# Reading a nanobody interface on a STAS/SEC14 protein

The surface this nanobody covers is a strand and a neighbouring helix face on a STAS/SEC14 domain-containing protein from Comamonadaceae. Both offer hydrophobic side chains, bordered by polar and charged groups.

Target sequence: MSFDIAVHDEAQLTRVAVTGRVTLGQLASLMQVLQVDSRAWPHEFVLLDFSGIEDRFPATEKELLGHVARCRLLGRRVTVRWPADAPHA

Starting nanobody: EVQLVESGGGLVQAGGSLGLSCSASGLVSSILFTGWYRQAPGKQREFVARITSSGSINYADTVKGRFTISRDNAKNTVYLQMNSLKPEDTAVYYCSSFDRYGELYWGQGTLVTVSS

Here is the predicted structure of the unmutated complex.
């Protein structure tokens, strides 16, 4: 299946929205793309908005992805928003 | 596997226009988005434009209003129309595609030189 990405230049942050089906590996690889893209972003703050992702990941994988994102977007203050927890697998 | 080939680079006078093409071959149905990047001598590679499979488009601020990205799905080709060119646009232009397996592909690049 697939996912989509949209980059929104908002008043005080850049919001990167990801929607659809995605693996942790695809999200990690996407950080390589954003590393280059972000060089021109005007804001210190970046929101990686994954709330529209259909997939769910364990807390340890979410922490790993957060670390990867902060390393790739060094010099930015990165927040990752995950989908609300669901009671199913 | 995806293979990308850029074409259309060349020498152009400031204020002029140039169109670049990025032809994709191989497993092209797996491509989620394609972007254009550029690298001037002594500088880091920078983002220029992206178009996604859903048709969403983003541009770098430095090219907005002057450059247009588009796609022809029948030809598996993404275009970058560059208008009102400036000497600062001189660079090797690369296309890059990201597929649904998380693989990132790059073309070999095409040189654009804008003379004053």
């Amino acid at each position: 299946m697939s996912f989509d990405i949209a980059v929104h230049d908002e008043a005080q942050l850049t919001r990167v929205a990801v929607t659809g089906r995605v693996t942790l590996g695809q999200l990690a690889s996407l950080m390589q793309v954003l590393q280059v893209d972000s060089r021109a972003w005007p804001h210190e703050f970046v929101l990686l908005d994954f709330s529209g992702i259909e997939d769910r990941f364990p807390a340890t994988e979410k922490e790993l992805l957060g670390h990867v994102a902060r390393c790739r977007l060094l010099g930015r203050r990165v927040t990752v928003r995950w989908p609300a927890d669901a009671p199913h697998a | 596997e995806v293979q990308l080939v850029e074409s259309g680079g060349g020498l152009v006078q400031a204020g002029g226009s140039l169109g670049l093409s990025c032809s994709a071959s191989g497993l092209v149905s797996s491509i989620l988005f394609t972007g254009w990047y550029r690298q001037a001598p002594g500088k880091q590679r920078e983002f220029v434009a992206r178009i996604t499979s859903s048709g969403s488009i983003n541009y770098a601020d430095t090219v907005k209003g002057r450059f247009t990205i588009s796609r022809d799905n029948a030809k598996n080709t993404v275009y970058l129309q560059m208008n009102s060119l400036k000497p600062e646009d001189t660079a090797v232009y690369y296309c890059s595609s990201f597929d649904r397996y998380g693989e990132l592909y790059w073309g070999q690049g095409t040189l654009v030189t804008v003379s004053s």

On the target, F3 and I5 of the strand join L30 and V33 of the helix in a hydrophobic patch, flanked by the acidic D4 and D37. The binder's CDR2 follows the strand, CDR1 and CDR3 cover the patch, and framework residues meet the helix around D37. Numbering is sequential along each chain, with no antibody scheme applied.

All structures and binding changes here are computed, not measured. Each step makes one or more substitutions in the incumbent, the best design so far, and is compared with it.

## 1. T52I + Y101D

Here's the takeaway for T52I + Y101D: predicted binding deteriorates sharply. In CDR2, T52 hydrogen-bonds to target D4, while Y101 in CDR3 has no lasting contact. The variant cannot be placed reliably on the target. Losing the threonine hydroxyl is a plausible cause, but either substitution could be responsible. The starting design stays.

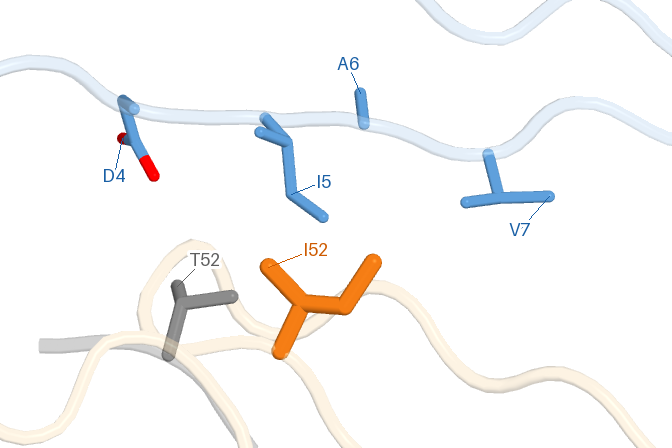
T52I beside target D4, I5, A6 and V7, with the old side chain gray, the new one orange and target residues blue. In every panel, a dashed line is a polar contact in that particular model; the description keeps to bonds found in a majority of the models.

## 2. D99Y + G102Y

For this binder, D99Y + G102Y is predicted to hinder binding severely. In CDR3, D99 has no steady partner on the target, but G102 makes a backbone hydrogen bond to target S29. No dependable binding geometry emerges for the pair, which is dropped. A tyrosine ring may not fit where glycine sits, though D99Y could also disturb the loop.

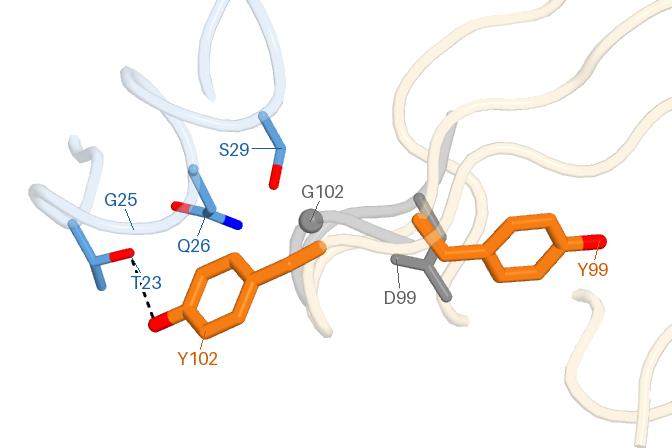
D99Y + G102Y with target T23, G25, Q26 and S29.

## 3. N58T

For the N58T variant, modelled affinity relative to the incumbent stays about level. N58 in CDR2 hydrogen-bonds to the backbone of target V7, whereas threonine simply rests against that valine. The exchange appears roughly even, and asparagine is retained.

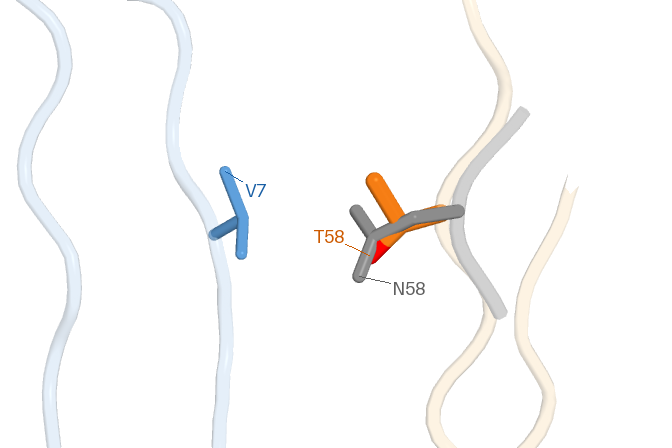
N58T next to target V7.

## 4. S54N + N58Y

The way I see it, S54N + N58Y is a large loss for predicted binding. Both original CDR2 residues hydrogen-bond to the target strand, S54 to D4 and N58 to the V7 backbone. Larger replacements may upset that arrangement, but the variant's placement is too uncertain to tell. Neither is kept.

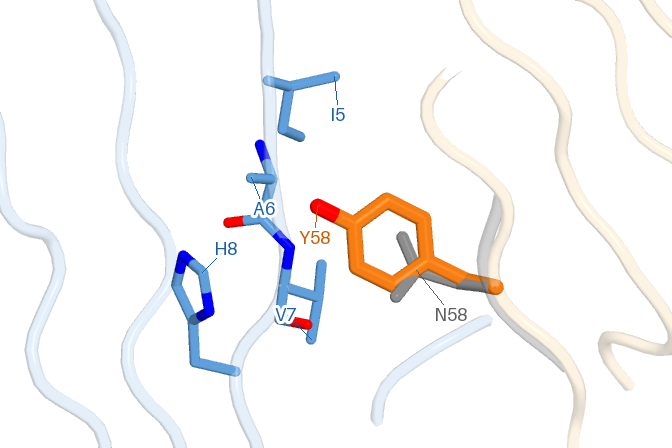
N58Y laid onto the earlier design's pose, near target I5, A6, V7 and H8.

## 5. F98M

It would seem that F98M leaves predicted affinity higher. F98 in CDR3 lies against target F3, S29, L30 and V33. Methionine keeps only F3 and S29, while binder L104 gains contact with target Q32. A flexible side chain may let the loop settle differently, although the contacts alone do not explain the gain. This variant becomes the incumbent.

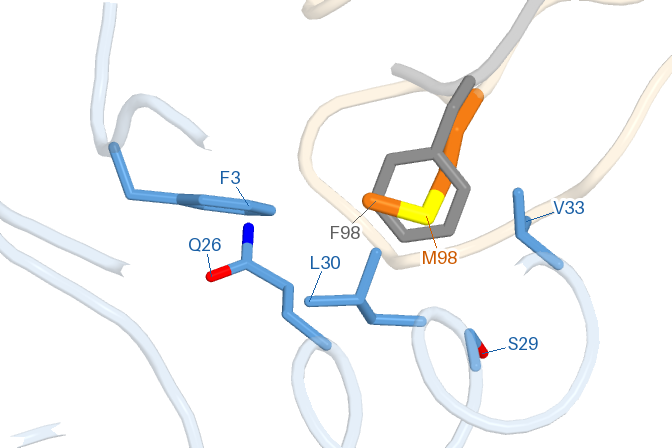
F98M among target F3, Q26, S29, L30 and V33.

## 6. S54L

The takeaway for S54L is that computed binding improves. This CDR2 position gives up a hydrogen bond to target D4 and leans against the same residue instead. An exposed hydrogen bond competes with water, so covering surface with leucine may be worth more. S54L is carried forward alongside F98M.

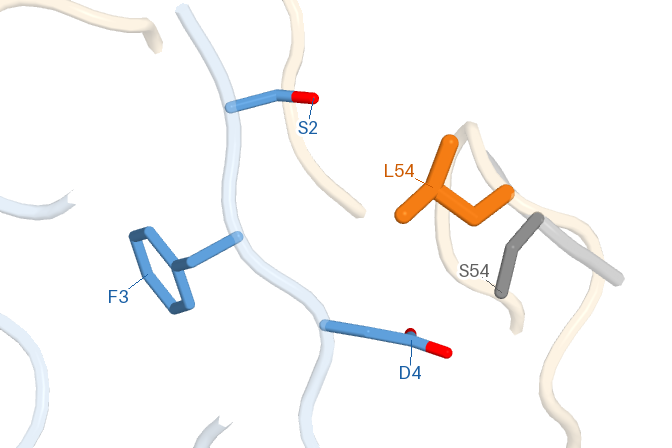
S54L with target S2, F3 and D4.

## 7. L104Y

In this binder, L104Y is expected to hinder binding greatly. At this CDR3 position, leucine and tyrosine both touch target Q32 and V33, and binder N58 even gains contact with target A6. The contacts leave the loss unexplained, though a rigid ring might fit the helix less well. Leucine stays.

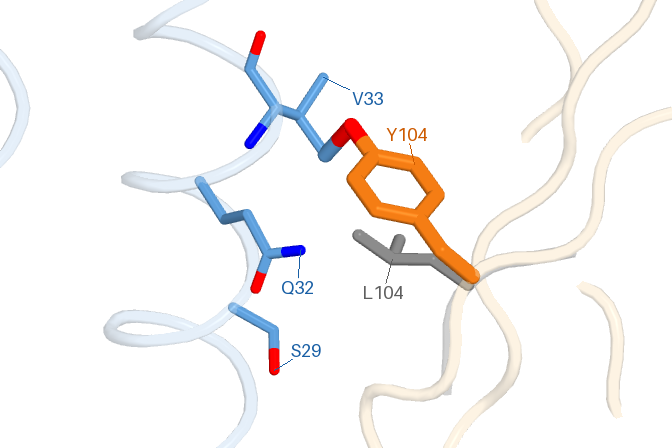
L104Y beside target S29, Q32 and V33.

## 8. T52S

For the T52S variant, predicted affinity falls below the incumbent's. Serine preserves the hydrogen bond to target D4, and framework Y37 adds packing against target D37. The hydroxyl alone therefore seems insufficient, and threonine's methyl group may help orient it or support CDR2. T52 remains.

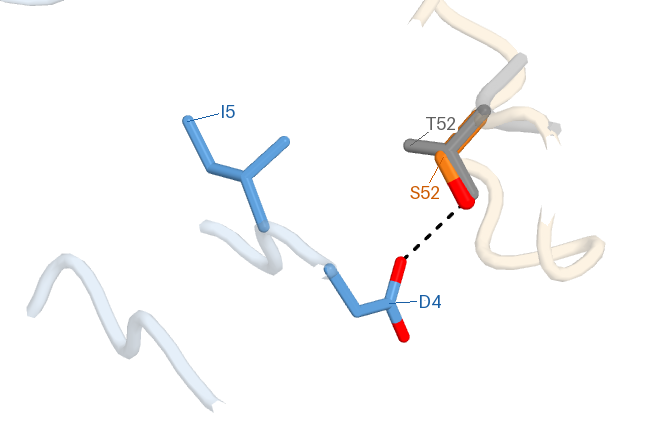
T52S near target D4 and I5.

## 9. G102K

As I read it, G102K is a major loss for modelled binding. The incumbent has a backbone hydrogen bond from this glycine to target S29, while the lysine variant finds no convincing position. Here the substitution is isolated, suggesting that CDR3 needs glycine's small size or backbone freedom beside the helix. G102 is kept.

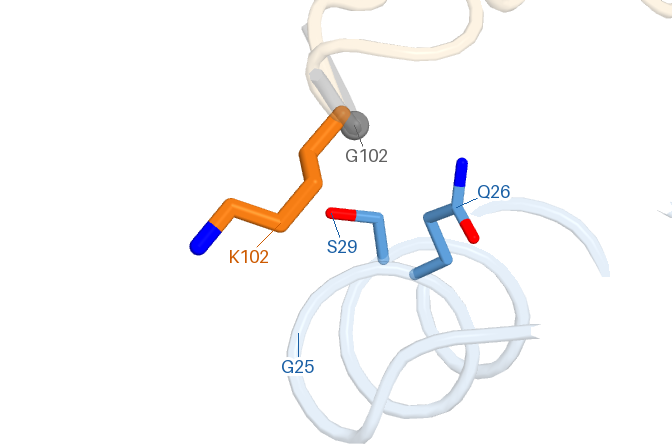
G102K with target G25, Q26 and S29.

## 10. S56V

It appears that S56V leaves computed affinity much lower. In the incumbent, S56 of CDR2 hydrogen-bonds to target D4. Valine has no hydroxyl and touches target A6 instead. With leucine already at binder position 54, the aspartate may be unable to spare another polar partner. Serine stays.

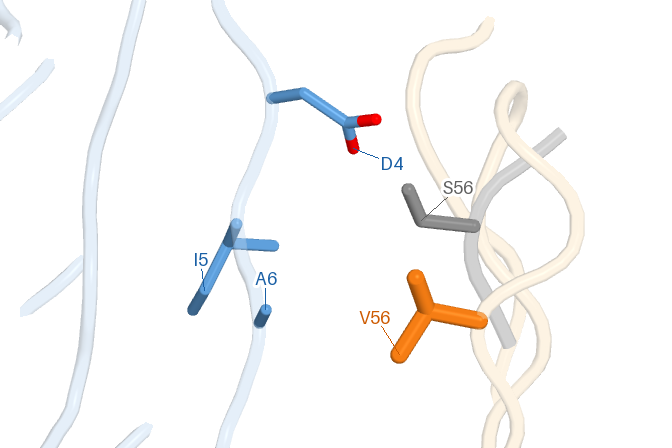
S56V alongside target D4, I5 and A6.

## 11. N58V

Here's the takeaway for N58V: predicted binding deteriorates. The incumbent's N58 both touches target V7 and hydrogen-bonds to its backbone. Valine keeps only the touch, and a new contact between binder L32 and target Q26 does not compensate. Since similarly shaped threonine is tolerated in step 3, polarity may matter here. The substitution is set aside.

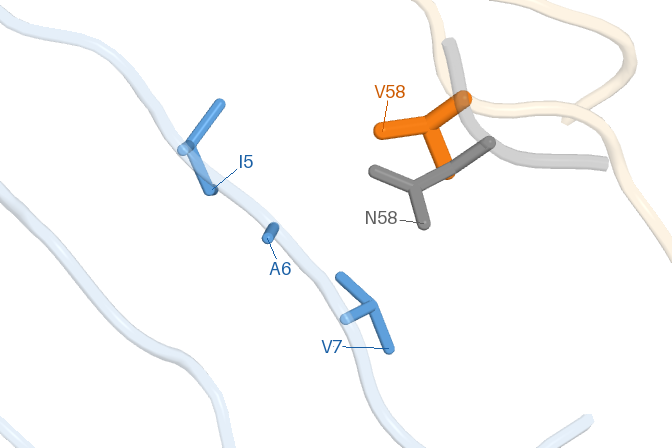
N58V beside target I5, A6 and V7.

## 12. N58W

For this binder, N58W strongly hinders modelled binding. Tryptophan still meets target V7, and binder F33 picks up contact with target I5, but the hydrogen bond to the V7 backbone disappears. Bulk beside the strand probably adds to that cost. The incumbent is unchanged.

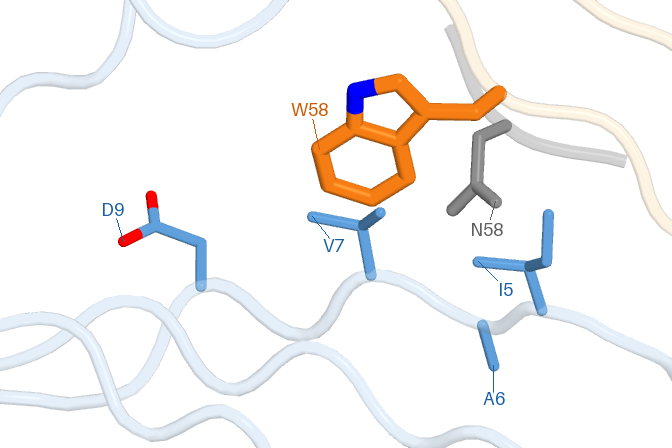
N58W with target I5, A6, V7 and D9.

## 13. L32I + R100K

For the L32I + R100K variant, predicted affinity relative to the incumbent rises. In CDR1, isoleucine touches target S2 and F3 just as leucine does. In CDR3, lysine preserves the backbone hydrogen bond to target Q26. Unchanged contacts offer no explanation, and neither conservative substitution can be credited alone. Both enter the incumbent.

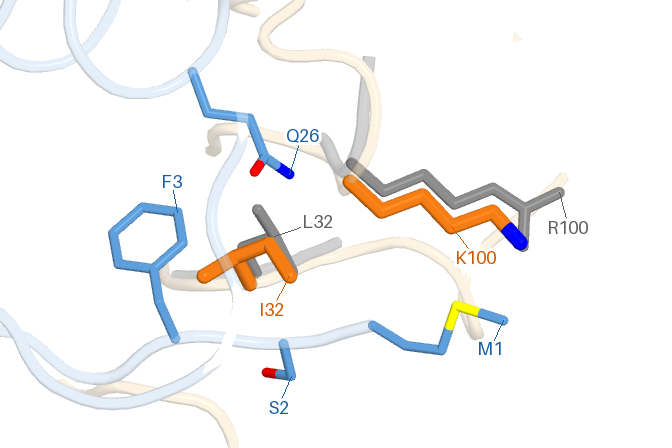
L32I + R100K with target M1, S2, F3 and Q26.

## 14. S56R + G102V

To my eye, S56R + G102V is a heavy loss for predicted binding. It alters the residues that hydrogen-bond to target D4 and S29, respectively, and no trustworthy complex results. Steps 9 and 10 suggest that either position could account for this. The pair is discarded.

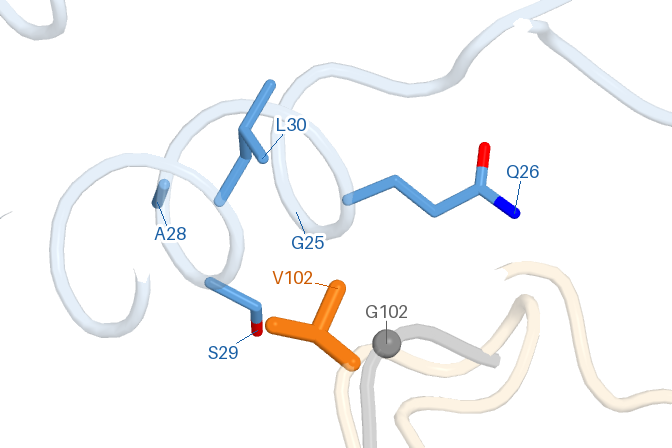
G102V laid onto the earlier design's pose, near target G25, Q26, A28, S29 and L30.

## 15. R50N

It would seem that R50N leaves expected affinity far lower. R50 in CDR2 forms a salt bridge with target D37, and the asparagine variant has no well-defined binding mode. A short, neutral side chain presumably lacks both the reach and the charge to pair with this aspartate. Arginine remains.

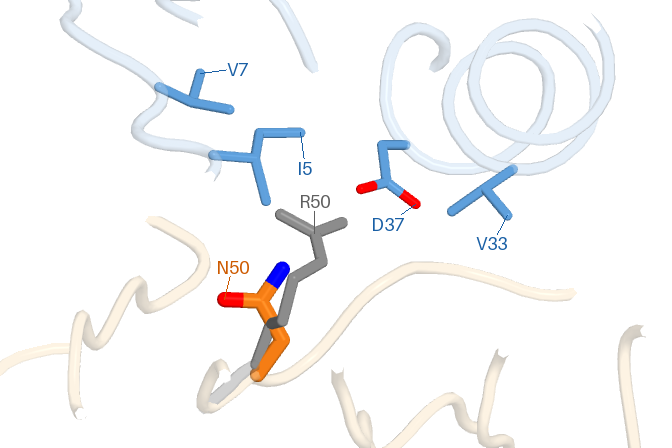
R50N laid onto the earlier design's pose, with target I5, V7, V33 and D37.

## 16. M98F + Y101G

The takeaway for M98F + Y101G is that modelled binding improves. Phenylalanine keeps methionine's contacts with target F3 and S29 and adds Q26, L30 and V33. Binder Y101 only grazes target Q26, and glycine makes no stable contact. Elsewhere, binder I32 loses target S2 and binder L104 loses target Q32.

Step 5 favors methionine, so the preferred residue at 98 may depend on the surrounding loop, or Y101G may outweigh a cost of reverting. Neither is tested alone here, and both are carried forward.

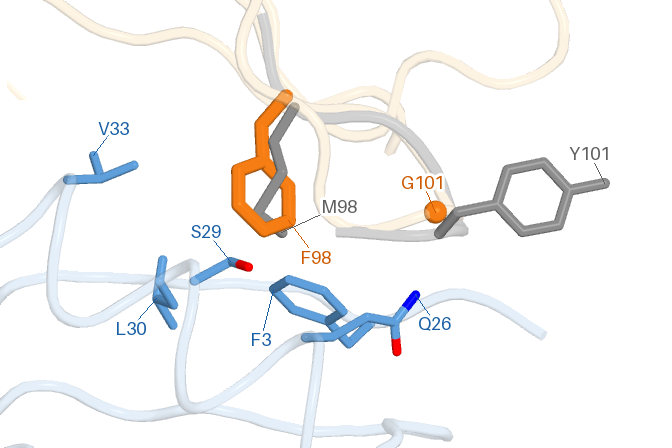
M98F + Y101G with target F3, Q26, S29, L30 and V33.

## 17. N58Y

For this binder, N58Y on its own is predicted to hinder binding. Tyrosine maintains contact with target V7 but loses the hydrogen bond to its backbone, as valine and tryptophan do. This again suggests that a small polar residue suits this part of the strand, and N58 stays.

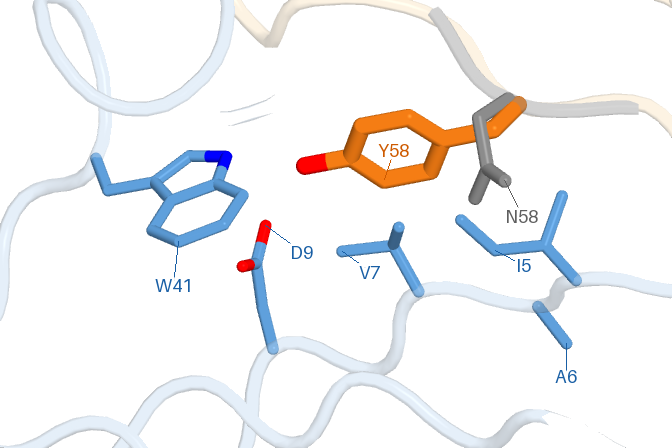
N58Y near target I5, A6, V7, D9 and W41.

## 18. L54S

For the L54S variant, computed affinity falls far below the incumbent's. Serine recovers its hydrogen bond to target D4 at the expense of leucine's packing. The reversal agrees with step 6 in a different background, strengthening the inference that packing matters more at this position. Leucine is retained.

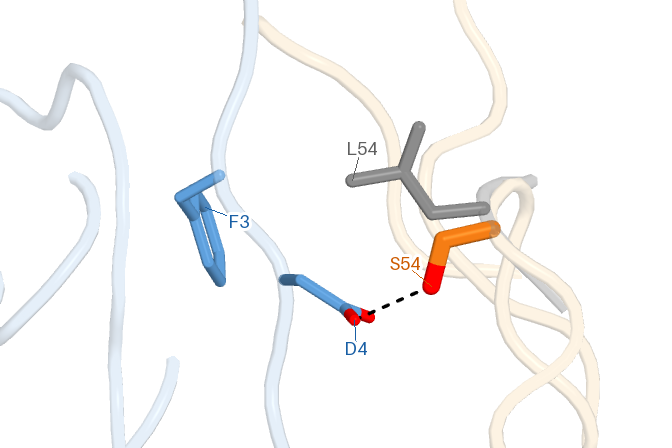
L54S beside target F3 and D4.

## The resulting design and what the target wants

The best design is the incumbent from step 16, which is predicted to bind far better than the start. It carries L32I + S54L + R100K + Y101G, with position 98 back at phenylalanine.

Final nanobody: EVQLVESGGGLVQAGGSLGLSCSASGLVSSIIFTGWYRQAPGKQREFVARITSLGSINYADTVKGRFTISRDNAKNTVYLQMNSLKPEDTAVYYCSSFDKGGELYWGQGTLVTVSS

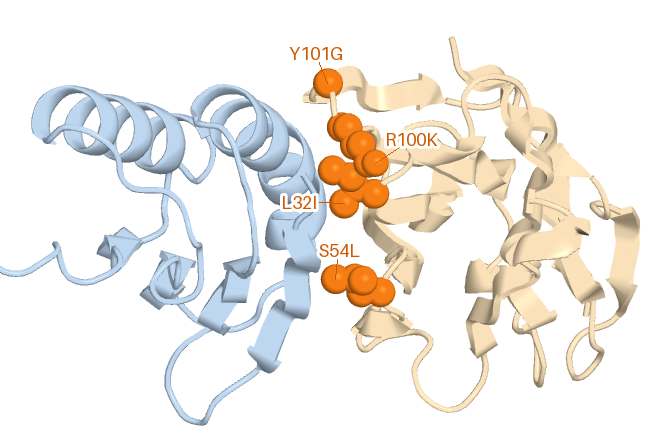
The whole final complex, with the target pale blue, the binder pale orange and side chains that differ from the start as orange spheres.

The predictions favor a binder that covers the target's hydrophobic patch and supplies polar partners around it. Binder I32, F33, F98 and L104 provide the cover over target F3, I5, L30 and V33, with methionine also workable at 98. Target D37 appears to want the long, positive side chain of binder R50, accompanied by framework Y37 and F47.

Along the strand, the favored arrangement surrounds target D4 with hydroxyls from binder T52 and S56 and a leucine at 54. Binder position 58 does best with a small polar residue, asparagine or threonine, beside target V7. Against the helix, the predictions favor keeping binder G102. The binder's I32, K100 and G101 are supported only as members of the pairs in which they arrive.

The predictions argue against adding a side chain at 102, placing tyrosine at 104, using valine or aromatics at 58, trimming T52 to serine, or giving up the S56 hydroxyl or the R50 salt bridge.